# Designing a minibinder for a DUF2294 domain-containing protein

The target is a DUF2294 domain-containing protein from the Terrabacteria group.

Target sequence: MSKISIATEQLEKILSPKIKSIYKKQLEHQLSNISYRLFERTLVVILEGTVTPPEQLLKQSNCQQLAEQVRRAIDRIIQPQIKTTIEEAMNVKVIDFLSDTTIDTNRTAAIAIFEFHPKTDSDEK

Starting binder: MSEKERSEEKLKKVREALSSPKTKGKDGEKNIVNSIKILEEALDTEQFLRVYNKLFRVPAGSDSYEEYVEKLMEIVKKVLFQ

Structure prediction before any mutation:
């Protein structure tokens, strides 16, 4: 737990401003929160508040299939930029990047698998 | 086909689709929903999302559907030719 909490604060400082900027630039949208969990070669990112107001309108209007189509379009543009941001900010190679969004709970989960163990302040030895 | 010709074709396609909608009137939410469907089908993903970002700024449910279409078409044109 202590390694995770130290890495988490560092990840928030490094990644959160950049990831928020992606959503602001691409969608003019503000996220509620971003949480990180790093273990071994795996980074889990939980993004809260990723569903946009027009998507919520589509759900309200019983246009669920269109809402899902819009979400796929959004994620196709946003998720590669998140992957690249992680690679550049952490100086790592991401060999797998998996993500999905639950519109009903307004949450996106992303998992990045690294080629090698990422370096952190706690790994300097 | 040139990028300008592609953009002109997309503009024409969007205007034609908006000109034959079944949900005309003062219901701004229905106009936005229909516009999302038309735009997602006609535009490339990045172009779609740039218009999408501005949809709530169009005065949906304004004085007339024709006014709504013209304002939306100005946004689409700016995205396609910028």
């Amino acid at each position: 737990m202590s390694k995770i909490s130290i890495a988490t604060e560092q990840l928030e400082k490094i990644l959160s401003p950049k990831i928020k900027s992606i959503y602001k630039k691409q969608l003019e949208h503000q996220l509620s929160n971003i949480s990180y969990r790093l273990f071994e070669r795996t980074l889990v990112v939980i993004l809260e508040g990723t569903v946009t107001p027009p998507e919520q309108l589509l759900k309200q209007s019983n246009c669920q299939q269109l809402a899902e189509q819009v979400r796929r379009a959004i994620d196709r543009i946003i998720q590669p930029q998140i992957k690249t941001t992680i690679e550049e900010a952490m100086n790592v190679k991401v060999i797998d990047f998996l993500s999905d969004t639950t519109i009903d709970t307004n949450r996106t989960a992303a998992i990045a698998i690294f080629e090698f163990h990422p370096k952190t302040d706690s790994d300097e030895k | 086909m040139s990028e300008k010709e592609r953009s002109e074709e997309k503009l024409k396609k969007v205007r034609e689709a908006l000109s034959s909608p079944k949900t005309k009137g003062k219901d701004g939410e229905k106009n936005i929903v229909n516009s999302i469907k038309i735009l997602e089908e006609a535009l490339d993903t990045e172009q779609f999302l740039r218009v999408y970002n501005k949809l709530f700024r169009v005065p949906a449910g304004s004085d007339s559907y024709e006014e709504y279409v013209e304002k939306l078409m100005e946004i689409v044109k700016k995205v396609l030719f910028q």

All structures and binding effects described here are computed, not measured.

## Contacts along binder helices 2 and 3

The first mutant pairs L49→Y with R57→L, both in binder helix 3. In the starting design, our initial reference, L49 rests against target I74 and I77, and R57 forms a salt bridge with target E28. I read the pair as a large predicted loss for binding. The mutant has no reliable placement on the target. Tyrosine may crowd a site suited to leucine, and leucine cannot form a salt bridge, but the effects cannot be separated.

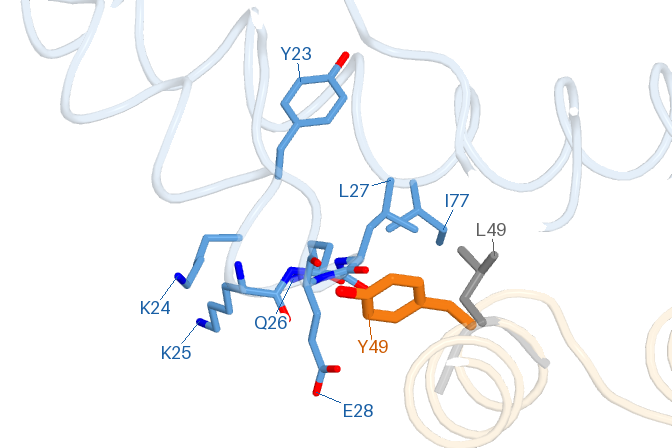
L49→Y, overlaid on the reference pose near target Q26, L27, E28 and I77, with the old side chain gray, the new one orange and target residues blue. Only one of the repeated predictions is pictured each time, with dashes for its possible hydrogen bonds; the text goes by what most predictions agree on, which may be fewer bonds.

Next come V33→T and R57→F. V33, in helix 2, touches target L57 and L58, while R57 pairs with target E28. Computationally, this mutant binds less well than the reference. T33 keeps both leucine contacts, but F57 finds no lasting partner. The cost could come from the missing salt bridge, a hydroxyl beside nonpolar residues, or both.

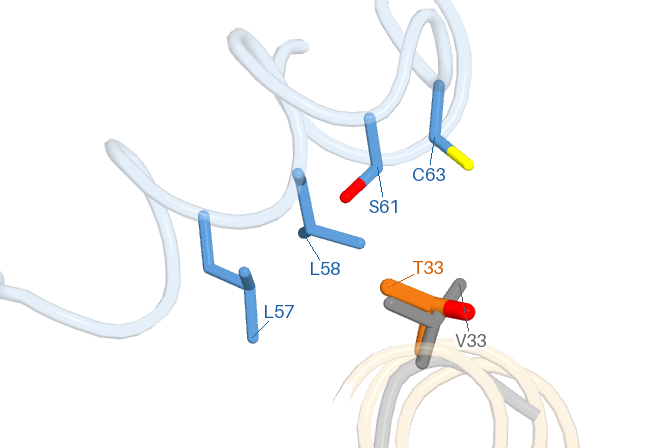
V33→T with target L57, L58, S61 and C63.

E66→D shortens a helix 4 residue that has no consistent contact with the target. Its predicted effect is negligible. D66 also stays out of the interface and keeps the negative charge, which probably explains why so little changes.

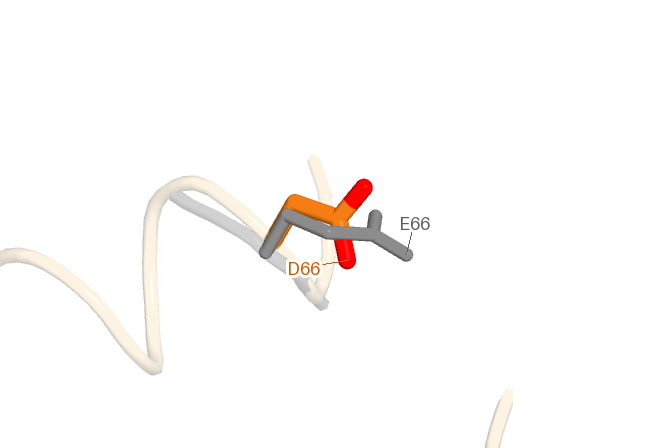
E66→D, with no target residue near enough to show.

N53→V replaces a helix 3 asparagine that hydrogen-bonds to the backbone of target Q26 and touches target L27. As I see it, this is a predicted gain, and the mutant becomes the reference. V53 gives up the hydrogen bond and lies against target L27 and E28. Nonpolar packing seems more valuable here than a hydrogen bond that water could also supply.

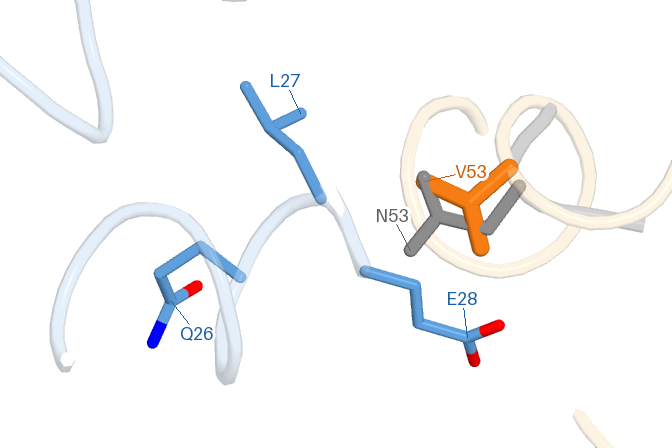
N53→V with target Q26, L27 and E28.

I32→Y enlarges a helix 2 side chain that leans on target L57. In the calculations, the mutant binds far less well than the reference. Y32 still touches that leucine, and binder R57 adds packing against target E28, so the contacts do not explain the drop. The ring may fit poorly among the binder's own helices.

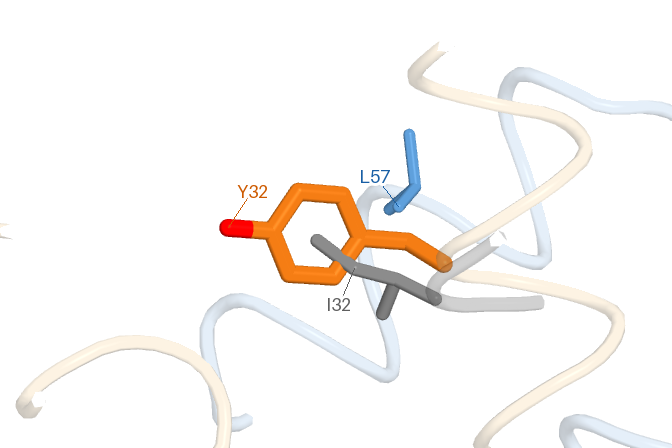
I32→Y beside target L57.

## Around target A73 and L57

T45→D changes a helix 3 threonine that sits against target A73 and I77 and hydrogen-bonds to target R76. The predicted effect is favorable, and the edit joins V53 in the reference. D45 keeps the packing and forms a salt bridge with R76, while binder L49 now reaches target L27. Aspartate likely helps by adding a complementary charge with little extra bulk.

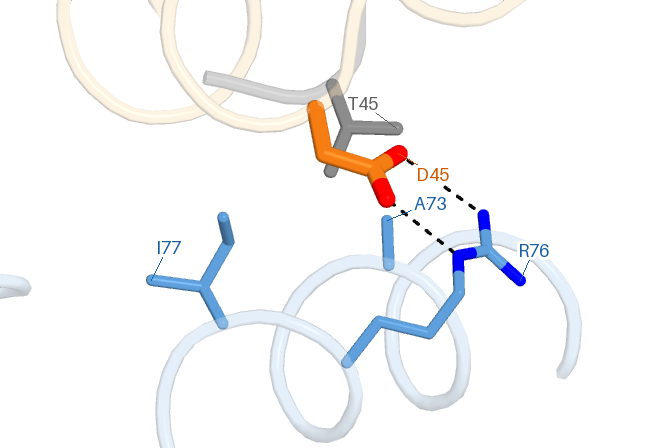
T45→D with target A73, R76 and I77.

F48→V and F56→I together replace aromatic rings on helix 3. F48 covers target V70 and A73, and F56 covers target P53, P54 and L57. To my eye, this is a major predicted loss. No dependable bound arrangement emerges. The smaller, branched side chains probably leave gaps, though we cannot tell which edit matters more.

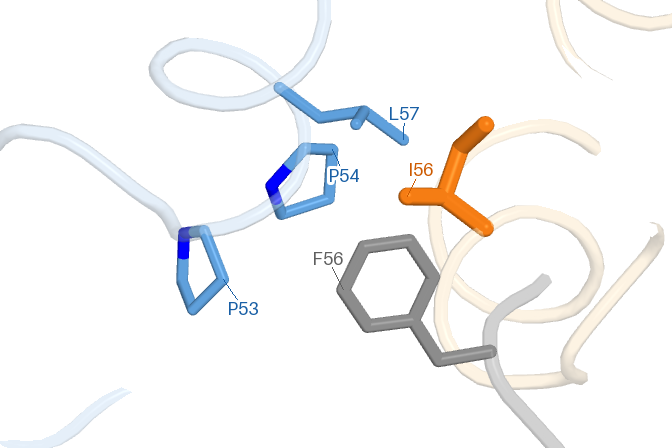
F56→I with target P53, P54 and L57.

The following mutant combines E29→R in helix 2 with K54→L in helix 3. E29 touches target L57, while K54 only grazes target E28. Its computed binding is comparable to that of the reference, which stays in place. R29 still touches target L57, and L54 makes no persistent contact. Unless the edits cancel, neither original charge seems important.

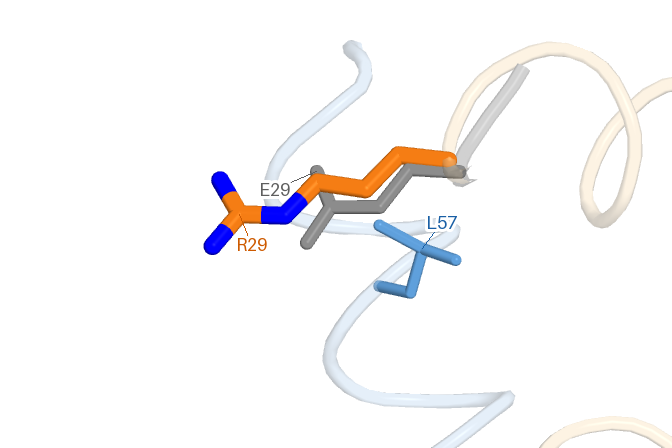
E29→R beside target L57.

D45→Y replaces the aspartate that packs against target A73 and I77 and pairs with target R76. The predicted effect is unfavorable, so D45 stays. Y45 touches the same residues but cannot form the salt bridge, and its larger surface apparently does not compensate.

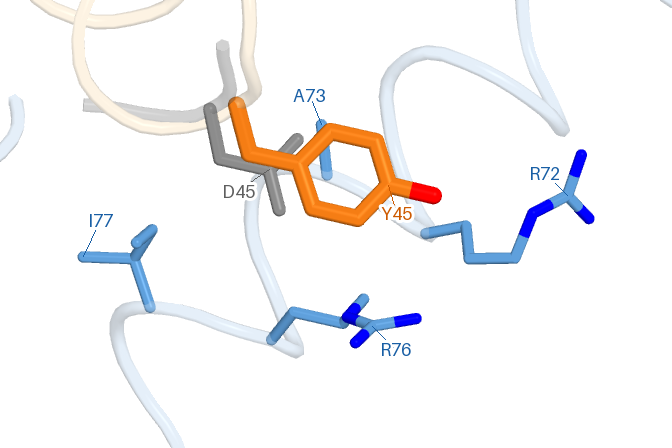
D45→Y with target R72, A73, R76 and I77.

## The target helix bearing Q69 and R76

E29→D and E40→V both alter helix 2, where E29 touches target L57 and E40 just brushes target Q69. I take the pair as a predicted gain, and both edits enter the reference. D29 keeps its leucine contact, and V40 settles against Q69. That closer packing is a plausible cause, but neither edit is tested alone, so the credit belongs to the pair.

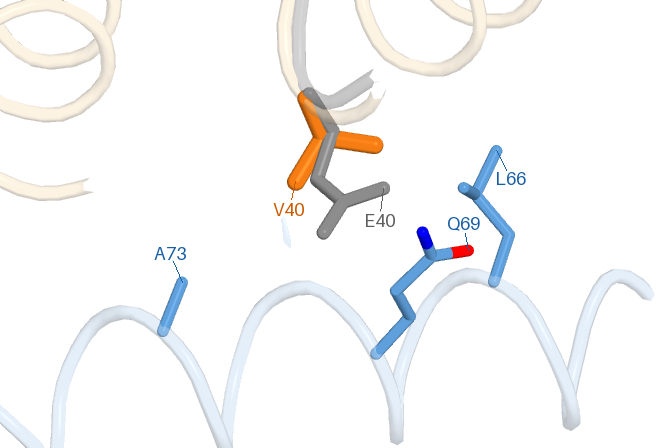
E40→V with target L66, Q69 and A73.

F48→R puts a charged side chain in place of the ring lying on target V70 and A73. Computationally, the mutant binds much less well than the reference. Its position on the target becomes uncertain. Burying a charge on a nonpolar patch is costly, and together with the mutant containing F48→V, this suggests a need for nonpolar bulk here.

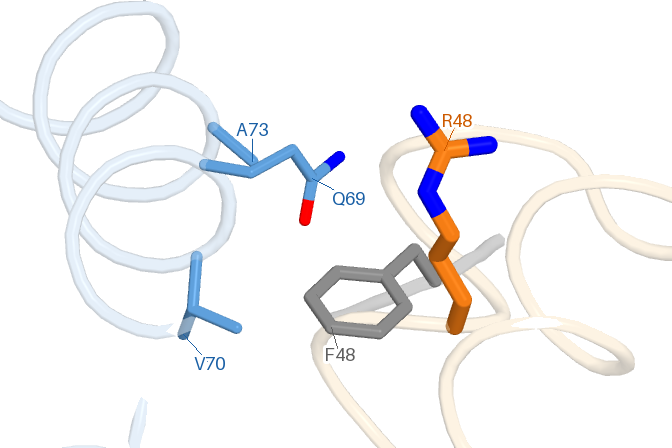
F48→R with target Q69, V70 and A73.

V40→W arrives with D45→L. V40 touches target Q69, while D45 contacts target A73 and I77 and bridges to target R76. The predicted effect is unfavorable, and neither edit is kept. W40 spreads across target L66, Q69, V70 and A73, and binder K54 gains a salt bridge to target E28. However, L45 retains only A73, binder F48 loses A73, and binder L49 loses target L27. Removing the aspartate may be responsible, although tryptophan could also be displacing its neighbors.

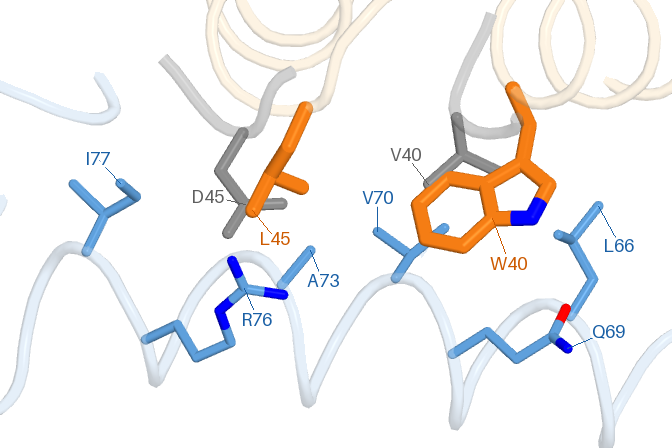
V40→W and D45→L with target L66, Q69, V70, A73, R76 and I77.

E41→N changes a helix 2 residue that hardly reaches target Q69. I see this as a predicted non-event, and the reference keeps E41. N41 does hydrogen-bond to Q69, but such a bond at the edge of an interface probably just replaces one with water.

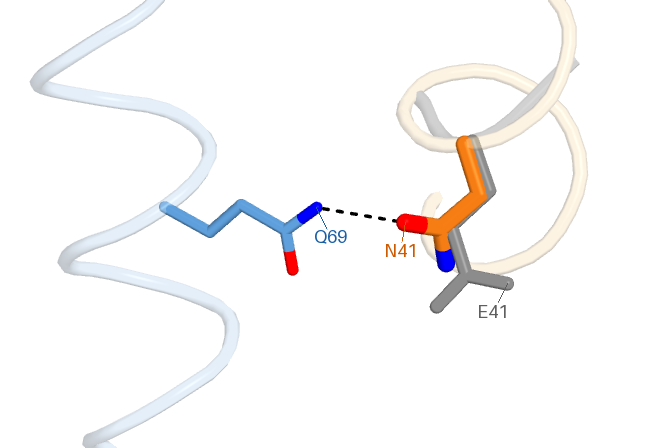
E41→N beside target Q69.

D45→E adds a methylene to the acid that bridges to target R76 and rests on target A73 and I77. In the calculations, the mutant binds less well than the reference. E45 preserves the salt bridge and packs against A73 and R76, but loses I77. Binder F48 also loses A73, and binder L49 loses target L27. Charge alone is evidently not enough, and the longer side chain may nudge helix 3 out of position.

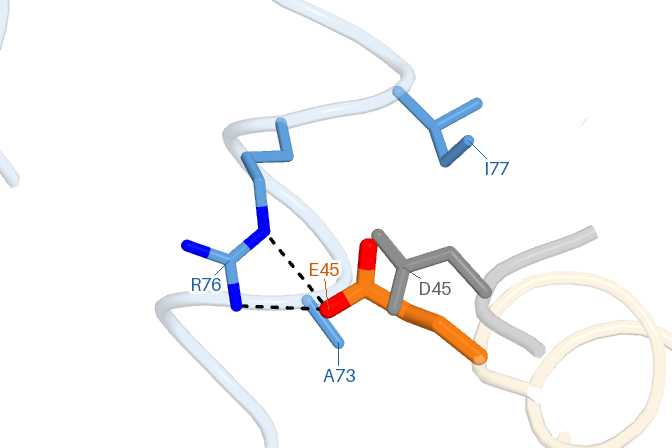
D45→E with target A73, R76 and I77.

## The nonpolar patch and binder helix 4

L49→E introduces an acid where leucine nestles among target L27, I74 and I77. The predicted effect is strongly unfavorable. E49 keeps L27 and I77 but loses I74. Further along, binder Y52 loses its hydrogen bond to the backbone of target E55, and binder F56 parts from target L57. A carboxylate in these nonpolar surroundings likely unsettles the whole helix.

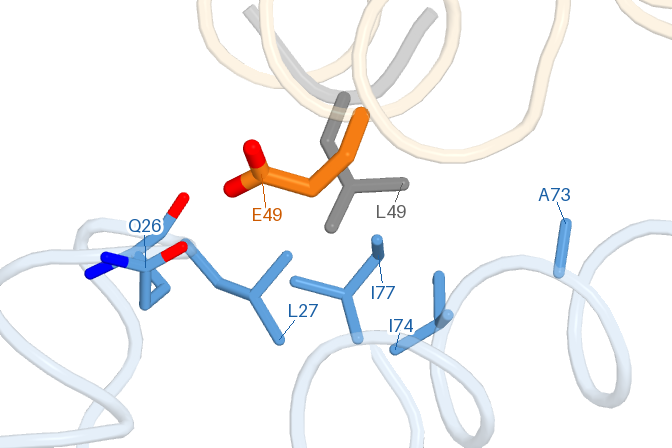
L49→E with target Q26, L27, A73, I74 and I77.

I75→V trims a helix 4 residue with no regular target contact. The way I see it, this is a non-event for predicted binding, and I75 is retained. V75 likewise stays clear of the target, and the binder apparently tolerates losing a methyl group here.

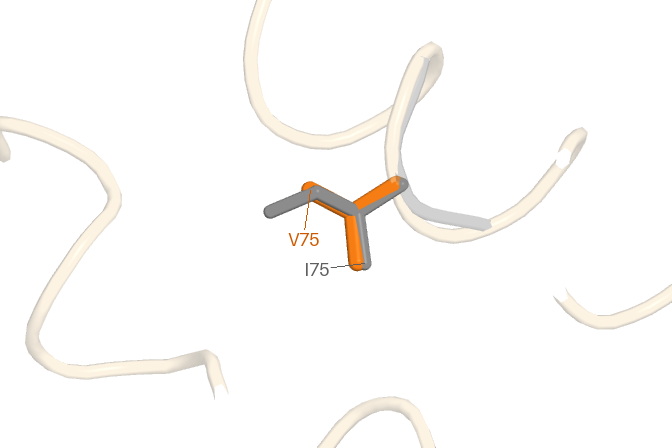
I75→V, with no target residue within drawing range.

## What the target asks of a binder

The best design overall carries E29→D, E40→V, T45→D and N53→V. It is predicted to bind far better than the starting design, and its interface is modelled with confidence.

Final binder: MSEKERSEEKLKKVREALSSPKTKGKDGDKNIVNSIKILVEALDDEQFLRVYVKLFRVPAGSDSYEEYVEKLMEIVKKVLFQ

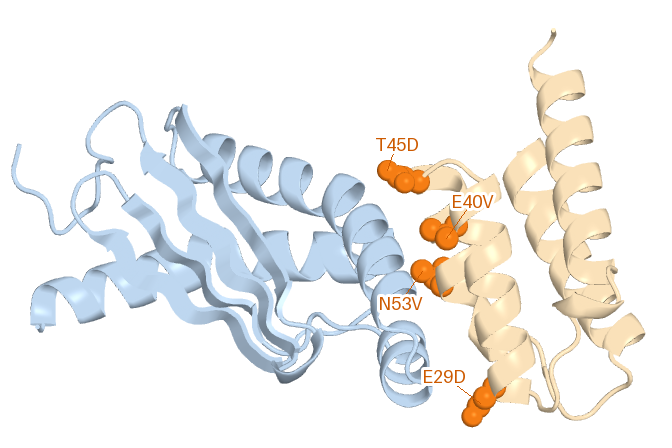
The final complex, with the target pale blue, the binder pale orange and side chains that differ from the start shown as orange spheres.

The predictions favor a nonpolar face on binder helix 3. F48 covers target V70 and A73, L49 fits among target L27, I74 and I77, V53 meets target L27, and F56 covers target P53, P54 and L57. Binder Y52, never edited, adds packing and hydrogen bonds to target T52 and the E55 backbone.

Charged pairs flank this face. Binder position 45 does best with a short acid opposite target R76. Binder R57 opposite target E28 seems worth keeping, although it is only ever replaced alongside another edit. On helix 2, the predictions favor keeping the aliphatic I32, V33 and I36 (the last untested) against target L57, L58 and L66, with D29 and V40 adopted as a pair.

They argue against charges at binder positions 48 and 49, tyrosine at 32, longer or bulkier residues at 45, and shrinking both phenylalanines together. Conservative edits in helix 4, or an added hydrogen bond at the rim, bring no clear predicted benefit.